Designing a nanobody against the GldM C-terminal domain

A lone phenylalanine, set in a loop beside a group of β-strands, is the most distinctive residue of this site. It belongs to a Bacteroidota protein containing the C-terminal domain of the gliding motility-associated protein GldM. The complexes described here are computer models, and every binding outcome is a prediction drawn from them rather than a measurement.

Target sequence: MPKDFEFNFTFKVQSFKMSMQRGFEMYNYTSDSENLTTEMLREIQRTNRGQIIVFEDIVVKGPDGADRTIEPLVLVIR

Starting nanobody (VHH): QVQLVESGGGLVQPGRSLRLSCAASGYSFSFAYMAWYRQAPGKQRELVASILNDGDTKYADSVKGRFTISRDNGKNTVYLQMNSLKPEDTAVYYCNVNLGRYWGQGTQVTVSS

Computed backbone of the complex, before any changes:
Amino acid sequence: MPKDFEFNFTFKVQSFKMSMQRGFEMYNYTSDSENLTTEMLREIQRTNRGQIIVFEDIVVKGPDGADRTIEPLVLVIR
Amino acid sequence: QVQLVESGGGLVQPGRSLRLSCAASGYSFSFAYMAWYRQAPGKQRELVASILNDGDTKYADSVKGRFTISRDNGKNTVYLQMNSLKPEDTAVYYCNVNLGRYWGQGTQVTVSS
């Protein structure tokens, strides 16, 4: 199977949402890139062990230029 | 077009049991964080129980040993078995996916003599 197969497998994160619960409140944050925003990083640094963070609405651009939404990622803080 | 359909609520006497169900359609929860929340009149909504995609569970202290959360991925359904019900368990119970991404409409549980 030729070079064309290998060339077409690049996916790049375009945007995503991050959700977390703090106290009784649920908070949602959005990034327009593959990077965590300064606000997201601050909030993650304030999490306690066992806290849940959900990443969803993760939009990626495939090698064909099309946007796709991939499955959520659920993390538990250690 | 995700739908969460809750069932199993009702009026029961203290000490009795209820089993809540939440069936999801339009969303595969194999990778989802599923939870039950409850809200009593005049109180903030609180986490009751949660279950991770790998099956790990967490419970509020007030329900430990009495309530059990479980999931059946084949039926896209999460359950809450509520044993030894007390008047303070009276609330609307909400099914939730991924920390507020999707909510059910709620089912009333009333524990009263």

Residues are numbered sequentially along each chain, not by an antibody scheme. Substitutions are always in the binder, mostly in its binding loops, CDR1, CDR2 and CDR3. Each mutant is made from the running best and compared with it, beginning with the starting nanobody, which cannot be placed reliably on the target.

1. Q: What does Arg101→Lys do in CDR3? A: Predicted affinity decreases. The positive charge is conserved, but neither version has a dependable pose, so contacts cannot explain the difference. The starting design stays.

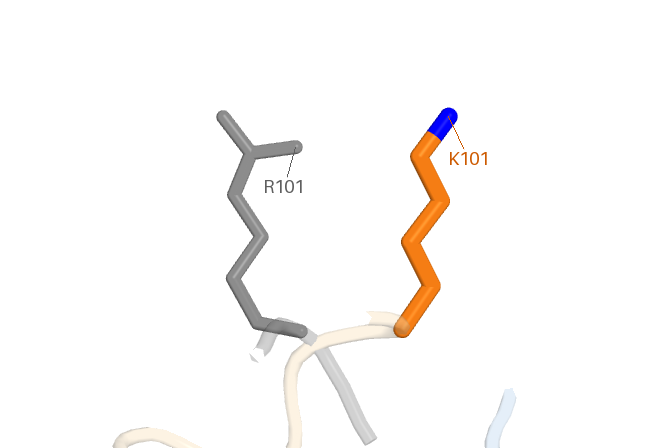
Arg101→Lys is shown with the old side chain gray and the new one orange; target residues, blue in close-ups, are too distant to be drawn. Throughout, dashed lines are the polar contacts of just the one model drawn; some don't hold up in repeat predictions, and the text doesn't count them.

2. Q: How does Asn98→Leu/Gly100→Tyr fare in the same loop? A: The pair is predicted to be harmful and is dropped. Both substitutions add nonpolar surface, yet the binder still finds no well-defined position.

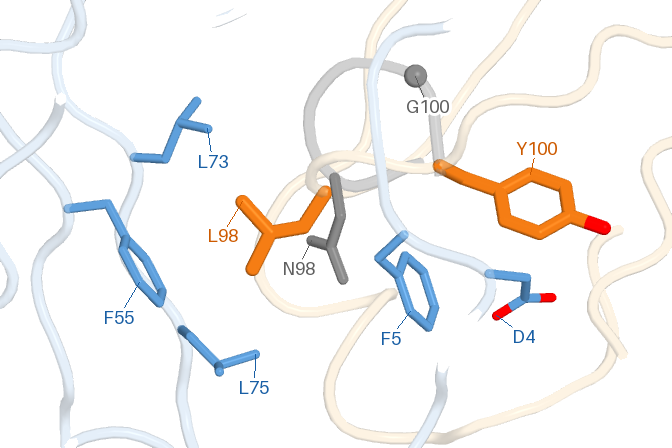
Asn98→Leu/Gly100→Tyr appears with target Asp4, Phe5, Phe55, Leu73 and Leu75.

3. Q: What about Phe31→Leu in CDR1? A: Predicted affinity decreases, so Phe31 stays. Trading the ring for a smaller aliphatic side chain leaves the pose uncertain and the cause unknown.

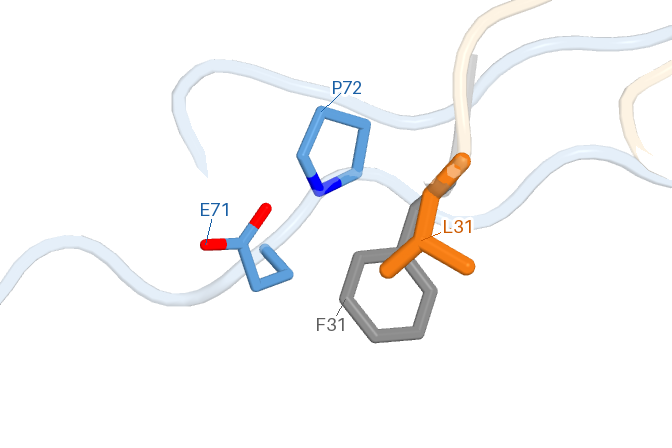
Phe31→Leu is drawn beside target Glu71 and Pro72.

4. Q: What follows from Phe31→Glu/Leu99→Phe, in CDR1 and CDR3? A: This mutant is predicted to be harmful and is set aside. One loop gains a charge and the other a ring, but there is no trustworthy pose, and their effects cannot be separated.

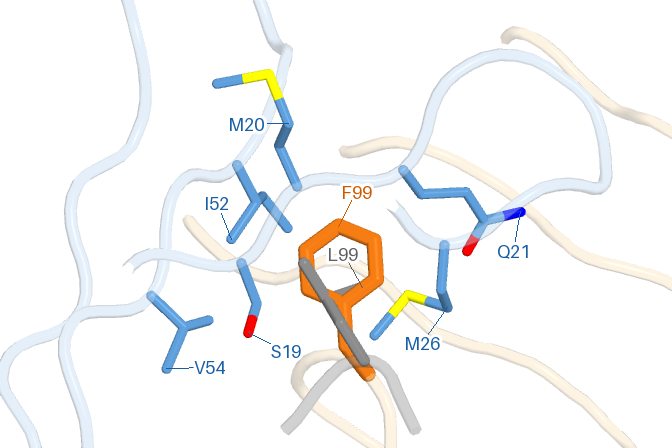
Leu99→Phe is shown among target Ser19, Met20, Gln21, Met26, Ile52 and Val54.

5. Q: How does Phe29→Ile/Asp54→Asn/Arg101→Lys, with a substitution in each CDR, compare? A: Predicted affinity increases, and this becomes the running best. A credible pose emerges, in which binder Lys101 lies against target Glu56 and forms salt bridges with it and Asp57. Binder Ile29 and Asn54 make no consistent contact. Since Arg101→Lys alone is unfavorable in mutant 1, the gain appears to need at least one of its companions.

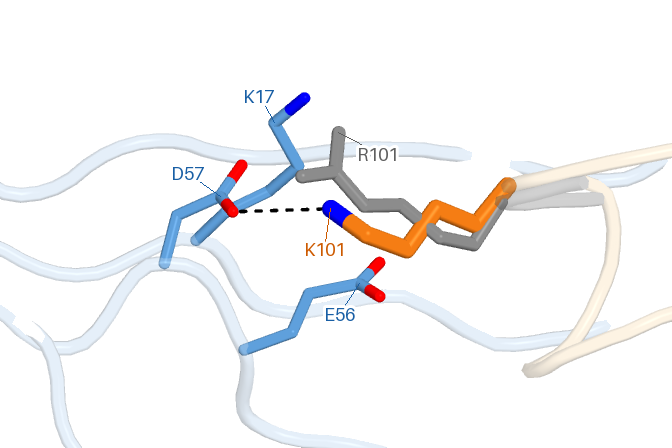
Arg101→Lys appears with target Lys17, Glu56 and Asp57.

6. Q: What happens with Leu99→Gln in CDR3? A: Predicted affinity decreases sharply, and leucine stays. Binder Leu99 nestles among target Ser19, Met20, Ile52 and Val54, whereas the glutamine mutant has no reliable pose. This largely nonpolar patch probably cannot repay the cost of stripping water from an amide.

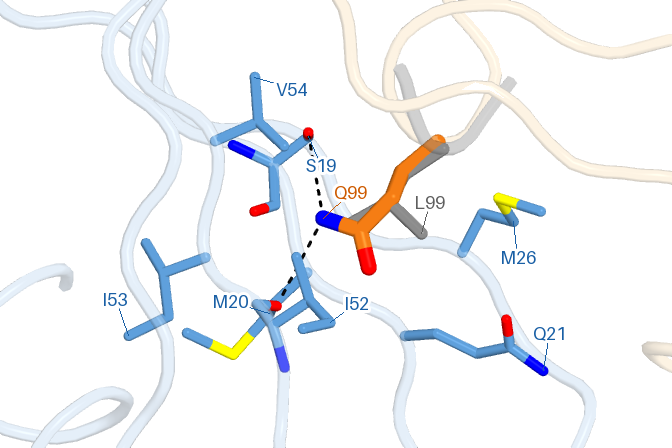
Leu99→Gln is drawn with target residues including Ser19, Met20, Ile52 and Val54.

7. Q: What is the effect of Ile29→Phe/Gly100→Tyr, in CDR1 and CDR3? A: The pair is predicted to be helpful, and both are carried forward. Unlike isoleucine, the restored Phe29 rests along target Thr69, Ile70, Glu71 and Pro72. Binder Gly100 only grazes target Met26, while Tyr100 packs against target Glu56 and hydrogen-bonds to it. Elsewhere, binder Tyr27 gains a hydrogen bond to that glutamate and Ala32 meets target Pro72 and Val74, although binder Phe31, Tyr33 and Leu52 lose some packing. Either new ring, or both, could account for the gain.

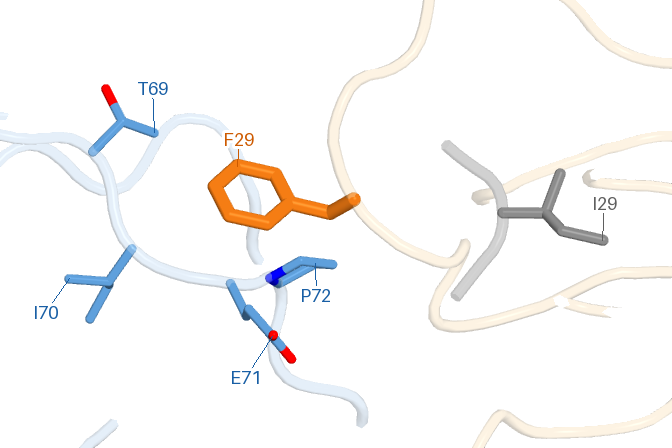
Ile29→Phe is shown beside target Thr69, Ile70, Glu71 and Pro72.

8. Q: What does Asn98→Leu do on its own in CDR3? A: It is predicted to be very harmful and is discarded. Binder Asn98 sits against target Val54 and Glu56, hydrogen-bonding to the latter, and with leucine the pose becomes uncertain. Leucine is similar in size but cannot donate that bond, which suggests that polarity matters here.

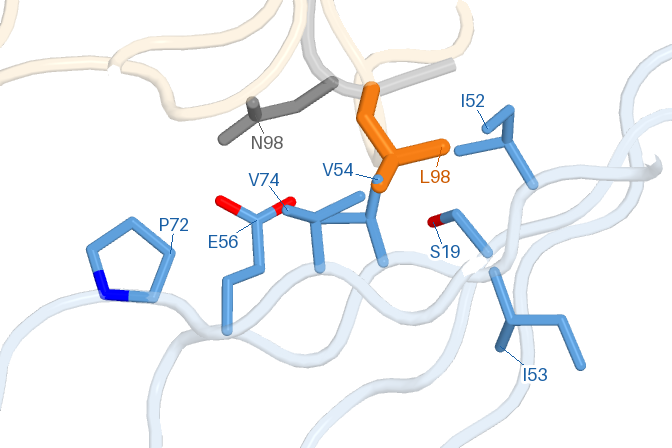
Asn98→Leu appears with target residues including Val54 and Glu56.

9. Q: How does Phe29→Ser/Ala32→Leu fare in CDR1? A: Predicted affinity decreases greatly, and neither is kept. Of the target loop that Phe29 covers, serine reaches only Pro72. Binder Leu32 adds target Leu73 to alanine's contacts, but binder Asn98 loses its packing against target Glu56, and Leu99 its backbone hydrogen bond to target Asn28. The missing ring, crowding at position 32, or both may be responsible.

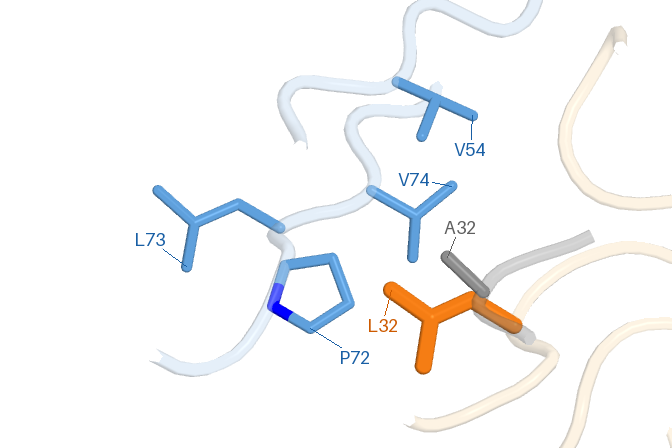
Ala32→Leu is drawn with target Val54, Pro72, Leu73 and Val74.

10. Q: What comes of Phe29→His/Tyr33→Phe/Asn96→Ala, in CDR1 and CDR3? A: A large decrease in predicted affinity leaves the running best unchanged. Beforehand, binder Phe29 covers the target loop, Tyr33 leans on target Ile52, and Asn96 just brushes target Met26. The mutant cannot be placed with confidence. A more polar ring at position 29 may contribute, but its effect is not isolated.

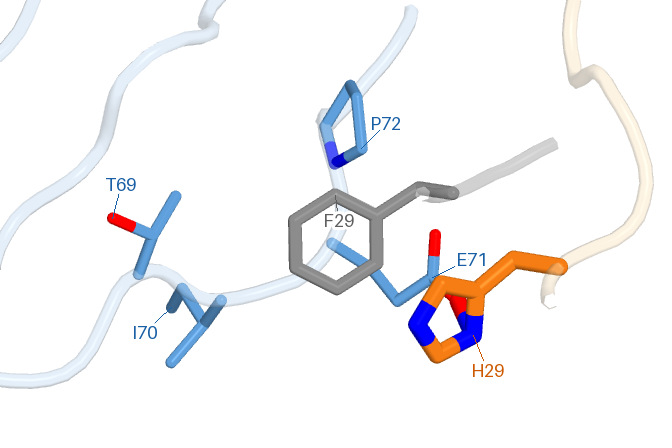
Phe29→His appears beside target Thr69, Ile70, Glu71 and Pro72.

11. Q: What about Ala32→Lys/Leu99→Val, in the same two loops? A: The combination is predicted to be strongly harmful and is dropped. Binder Lys32 keeps alanine's contacts and adds a salt bridge to target Glu71. Val99 picks up target Gln21 but loses target Val54 and the backbone hydrogen bond to Asn28, while binder Asn98 no longer packs against target Glu56. The new charge pair apparently cannot offset a poorer CDR3 fit.

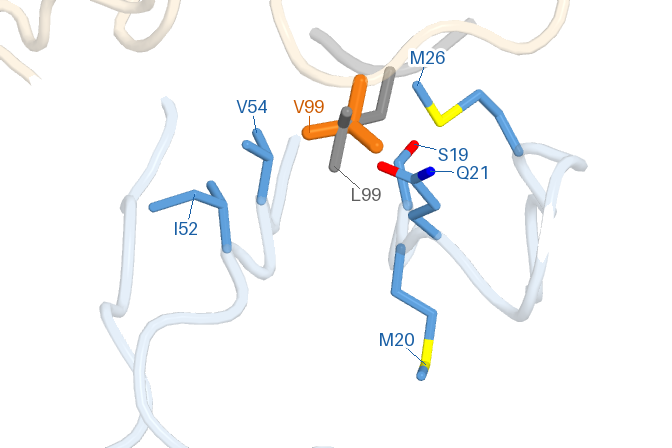
Leu99→Val is shown among target Ser19, Met20, Gln21, Met26, Ile52 and Val54.

12. Q: How does Tyr27→Ile/Ala32→Leu/Leu52→Glu, in CDR1 and CDR2, compare? A: Predicted affinity decreases steeply, so none is retained. No dependable pose remains. Isoleucine cannot reproduce binder Tyr27's hydrogen bond to target Glu56, position 32 grows bulkier, and a charge replaces binder Leu52, which rests on nonpolar target Val74. Any of these could contribute.

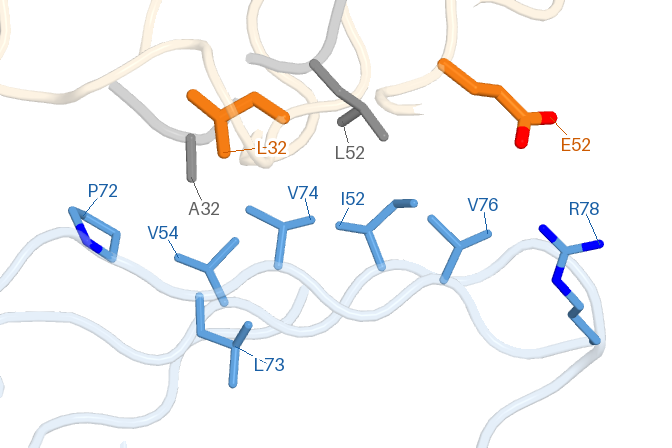
Ala32→Leu/Leu52→Glu is drawn with target residues including Ile52, Pro72, Val74 and Val76.

13. Q: What does Leu99→Phe do by itself in CDR3? A: Predicted affinity increases, giving a new running best. Phe99 preserves leucine's contacts with target Ser19, Met20, Met26, Ile52 and Val54, keeps the backbone hydrogen bond to Asn28, and also reaches Gln21. The broader ring probably fills this patch more completely. Binder Ala32 shifts from target Val74 to Val54, and binder Lys101 loses a backbone hydrogen bond to target Asn28. The same substitution is part of unfavorable mutant 4, showing how a partner or a different background can hide a useful change.

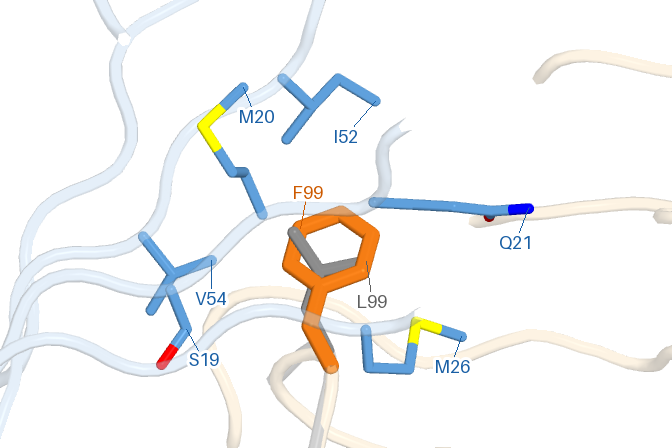
Leu99→Phe appears with target Ser19, Met20, Gln21, Met26, Ile52 and Val54.

14. Q: What follows from Ala32→Asn/Phe99→Pro/Lys101→Arg, in CDR1 and CDR3? A: The set is predicted to be very harmful and is rejected. The binder adopts a different pose. Its Asn32 trades target Val54 and Pro72 for Leu73 and a hydrogen bond to the Val74 backbone. Pro99 touches target Ile52, Val54 and Val74, giving up the rest of the ring's contacts and the backbone bond to Asn28. Where Lys101 lies on target Met26 and Asn28, Arg101 forms salt bridges with target Glu56 and Asp57 but approaches the like-charged Lys17. With so much rearranged, no single cause can be assigned.

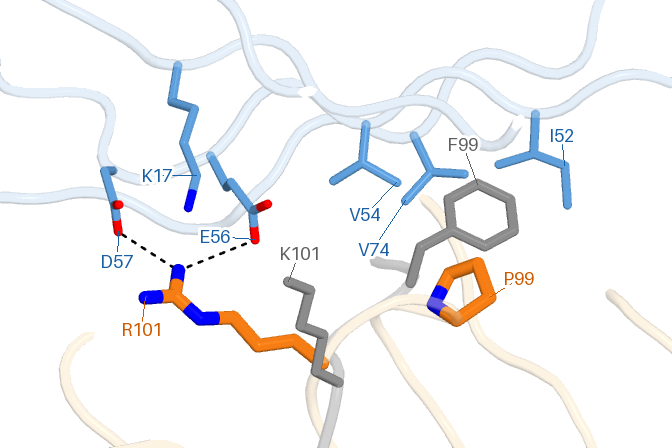
Phe99→Pro/Lys101→Arg is shown with target Lys17, Ile52, Val54, Glu56, Asp57 and Val74.

15. Q: What happens with Asn53→Val in CDR2? A: It is predicted to be harmless but brings no clear gain, so the running best stands. Binder Asn53 only skims target Pro72 and Val74, and valine makes no lasting contact. This position seems too peripheral for the swap to matter.

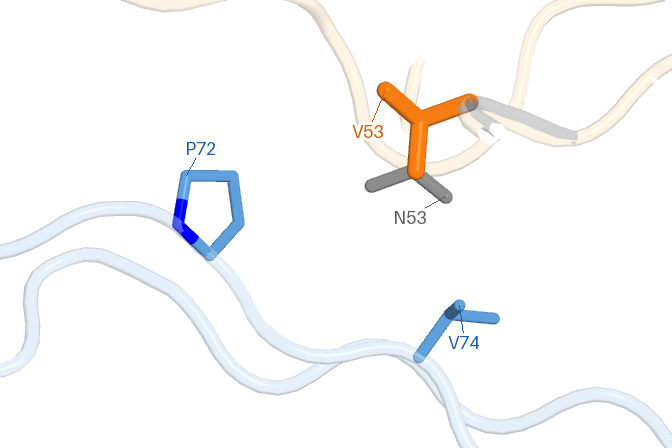
Asn53→Val is drawn near target Pro72 and Val74.

16. Q: How does Phe29→Tyr/Ser30→Phe/Asn98→Lys fare, in CDR1 and CDR3? A: Predicted affinity decreases markedly, and the mutant is dropped. It has no convincing pose. The substitutions alter both the ring on the target loop and the amide bonded to target Glu56, and add bulk where binder Ser30 scarcely meets target Pro72. Lysine might seem a natural partner for glutamate, but its length may not suit this spot; the combination cannot settle that.

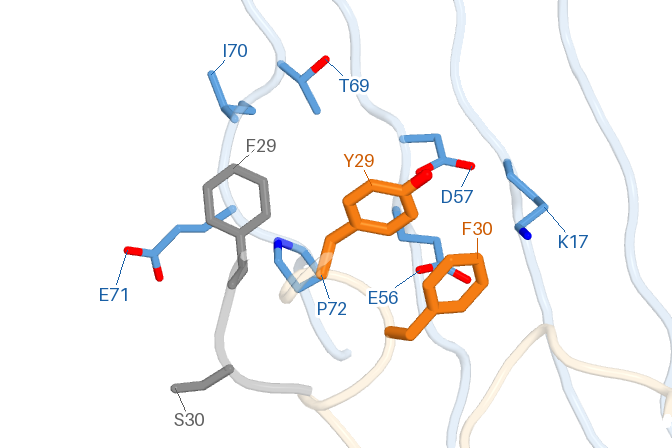
Phe29→Tyr/Ser30→Phe appears with target residues including Glu56, Thr69, Ile70, Glu71 and Pro72.

17. Q: What is the effect of Ser30→Asn/Ala32→Val/Tyr33→Trp in CDR1? A: These are predicted to be harmful together and are not kept. Binder position 30 still just grazes target Pro72, Trp33 meets target Ile52 as tyrosine does, and Val32 adds target Val74. The contacts do not explain the decrease.

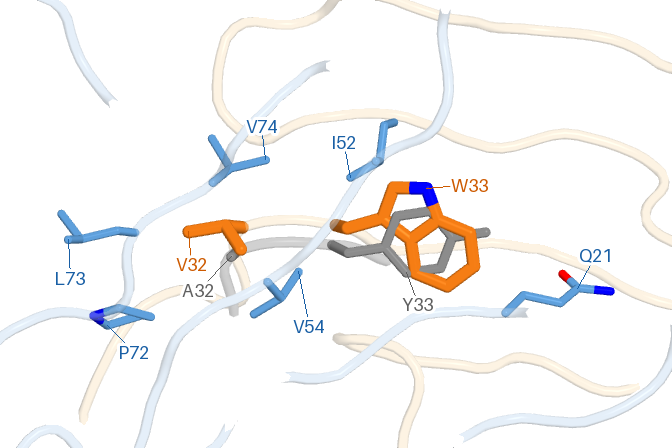
Ala32→Val/Tyr33→Trp is shown with target residues including Ile52, Val54, Pro72 and Val74.

18. Q: What does Phe99→Tyr do in CDR3? A: Predicted affinity decreases, so phenylalanine stays. Tyr99 retains the ring's contacts and even adds a hydrogen bond to the backbone of target Ile52. Burying the hydroxyl may cost more than that bond returns, in keeping with the result for glutamine here.

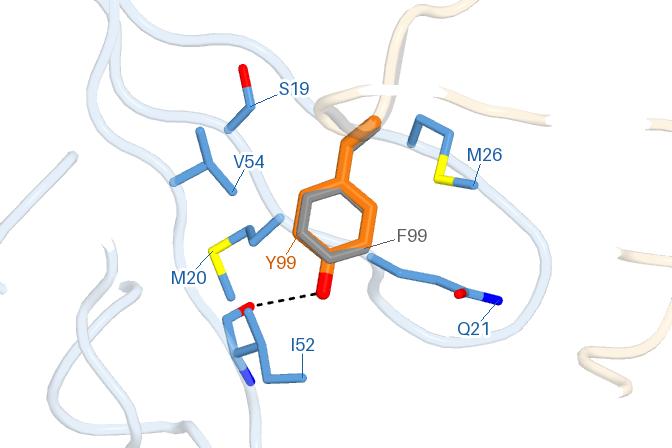
Phe99→Tyr is drawn among target Ser19, Met20, Gln21, Met26, Ile52 and Val54.

The best design overall is mutant 13, with a confidently modeled interface and far higher predicted affinity than the start. It carries Asp54→Asn/Leu99→Phe/Gly100→Tyr/Arg101→Lys, position 29 having returned to phenylalanine.

Final sequence: QVQLVESGGGLVQPGRSLRLSCAASGYSFSFAYMAWYRQAPGKQRELVASILNNGDTKYADSVKGRFTISRDNGKNTVYLQMNSLKPEDTAVYYCNVNFYKYWGQGTQVTVSS

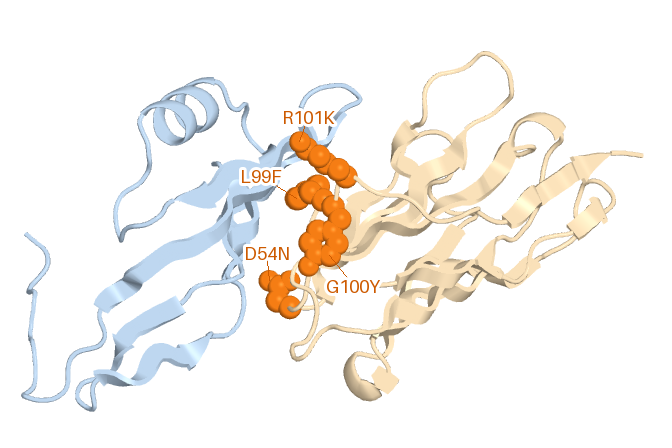
The whole final complex shows the target in pale blue and the binder in pale orange, with side chains that differ from the start as orange spheres.

Against this target, the predictions favor two nonpolar rings on the binder: Phe99 on the strand patch around target Met20, Met26, Ile52 and Val54, and Phe29 along the target loop from Thr69 to Pro72. The evidence is cleanest at position 99, where phenylalanine outperforms leucine and tyrosine, and glutamine does far worse than leucine. They also favor neutral hydrogen-bond donors around target Glu56, supplied by binder Tyr27, Asn98 and Tyr100, of which only Asn98 is tested alone.

Around this core, binder Tyr33 and Leu52 cover target Ile52, and binder Tyr37, Lys101 and Trp103 gather on target Met26. Binder Tyr37 also hydrogen-bonds to target Gln21, Lys58 bonds to the backbone of target Gly50, and Gln44 meets the target's lone site phenylalanine, Phe24.

The predictions argue against polar groups at binder position 99 and against leucine at 98. Keeping Phe29 and a small Ala32 also looks prudent, although those positions change only alongside others. An added salt bridge or hydrogen bond is not enough by itself, since several mutants gain one and still lose predicted affinity.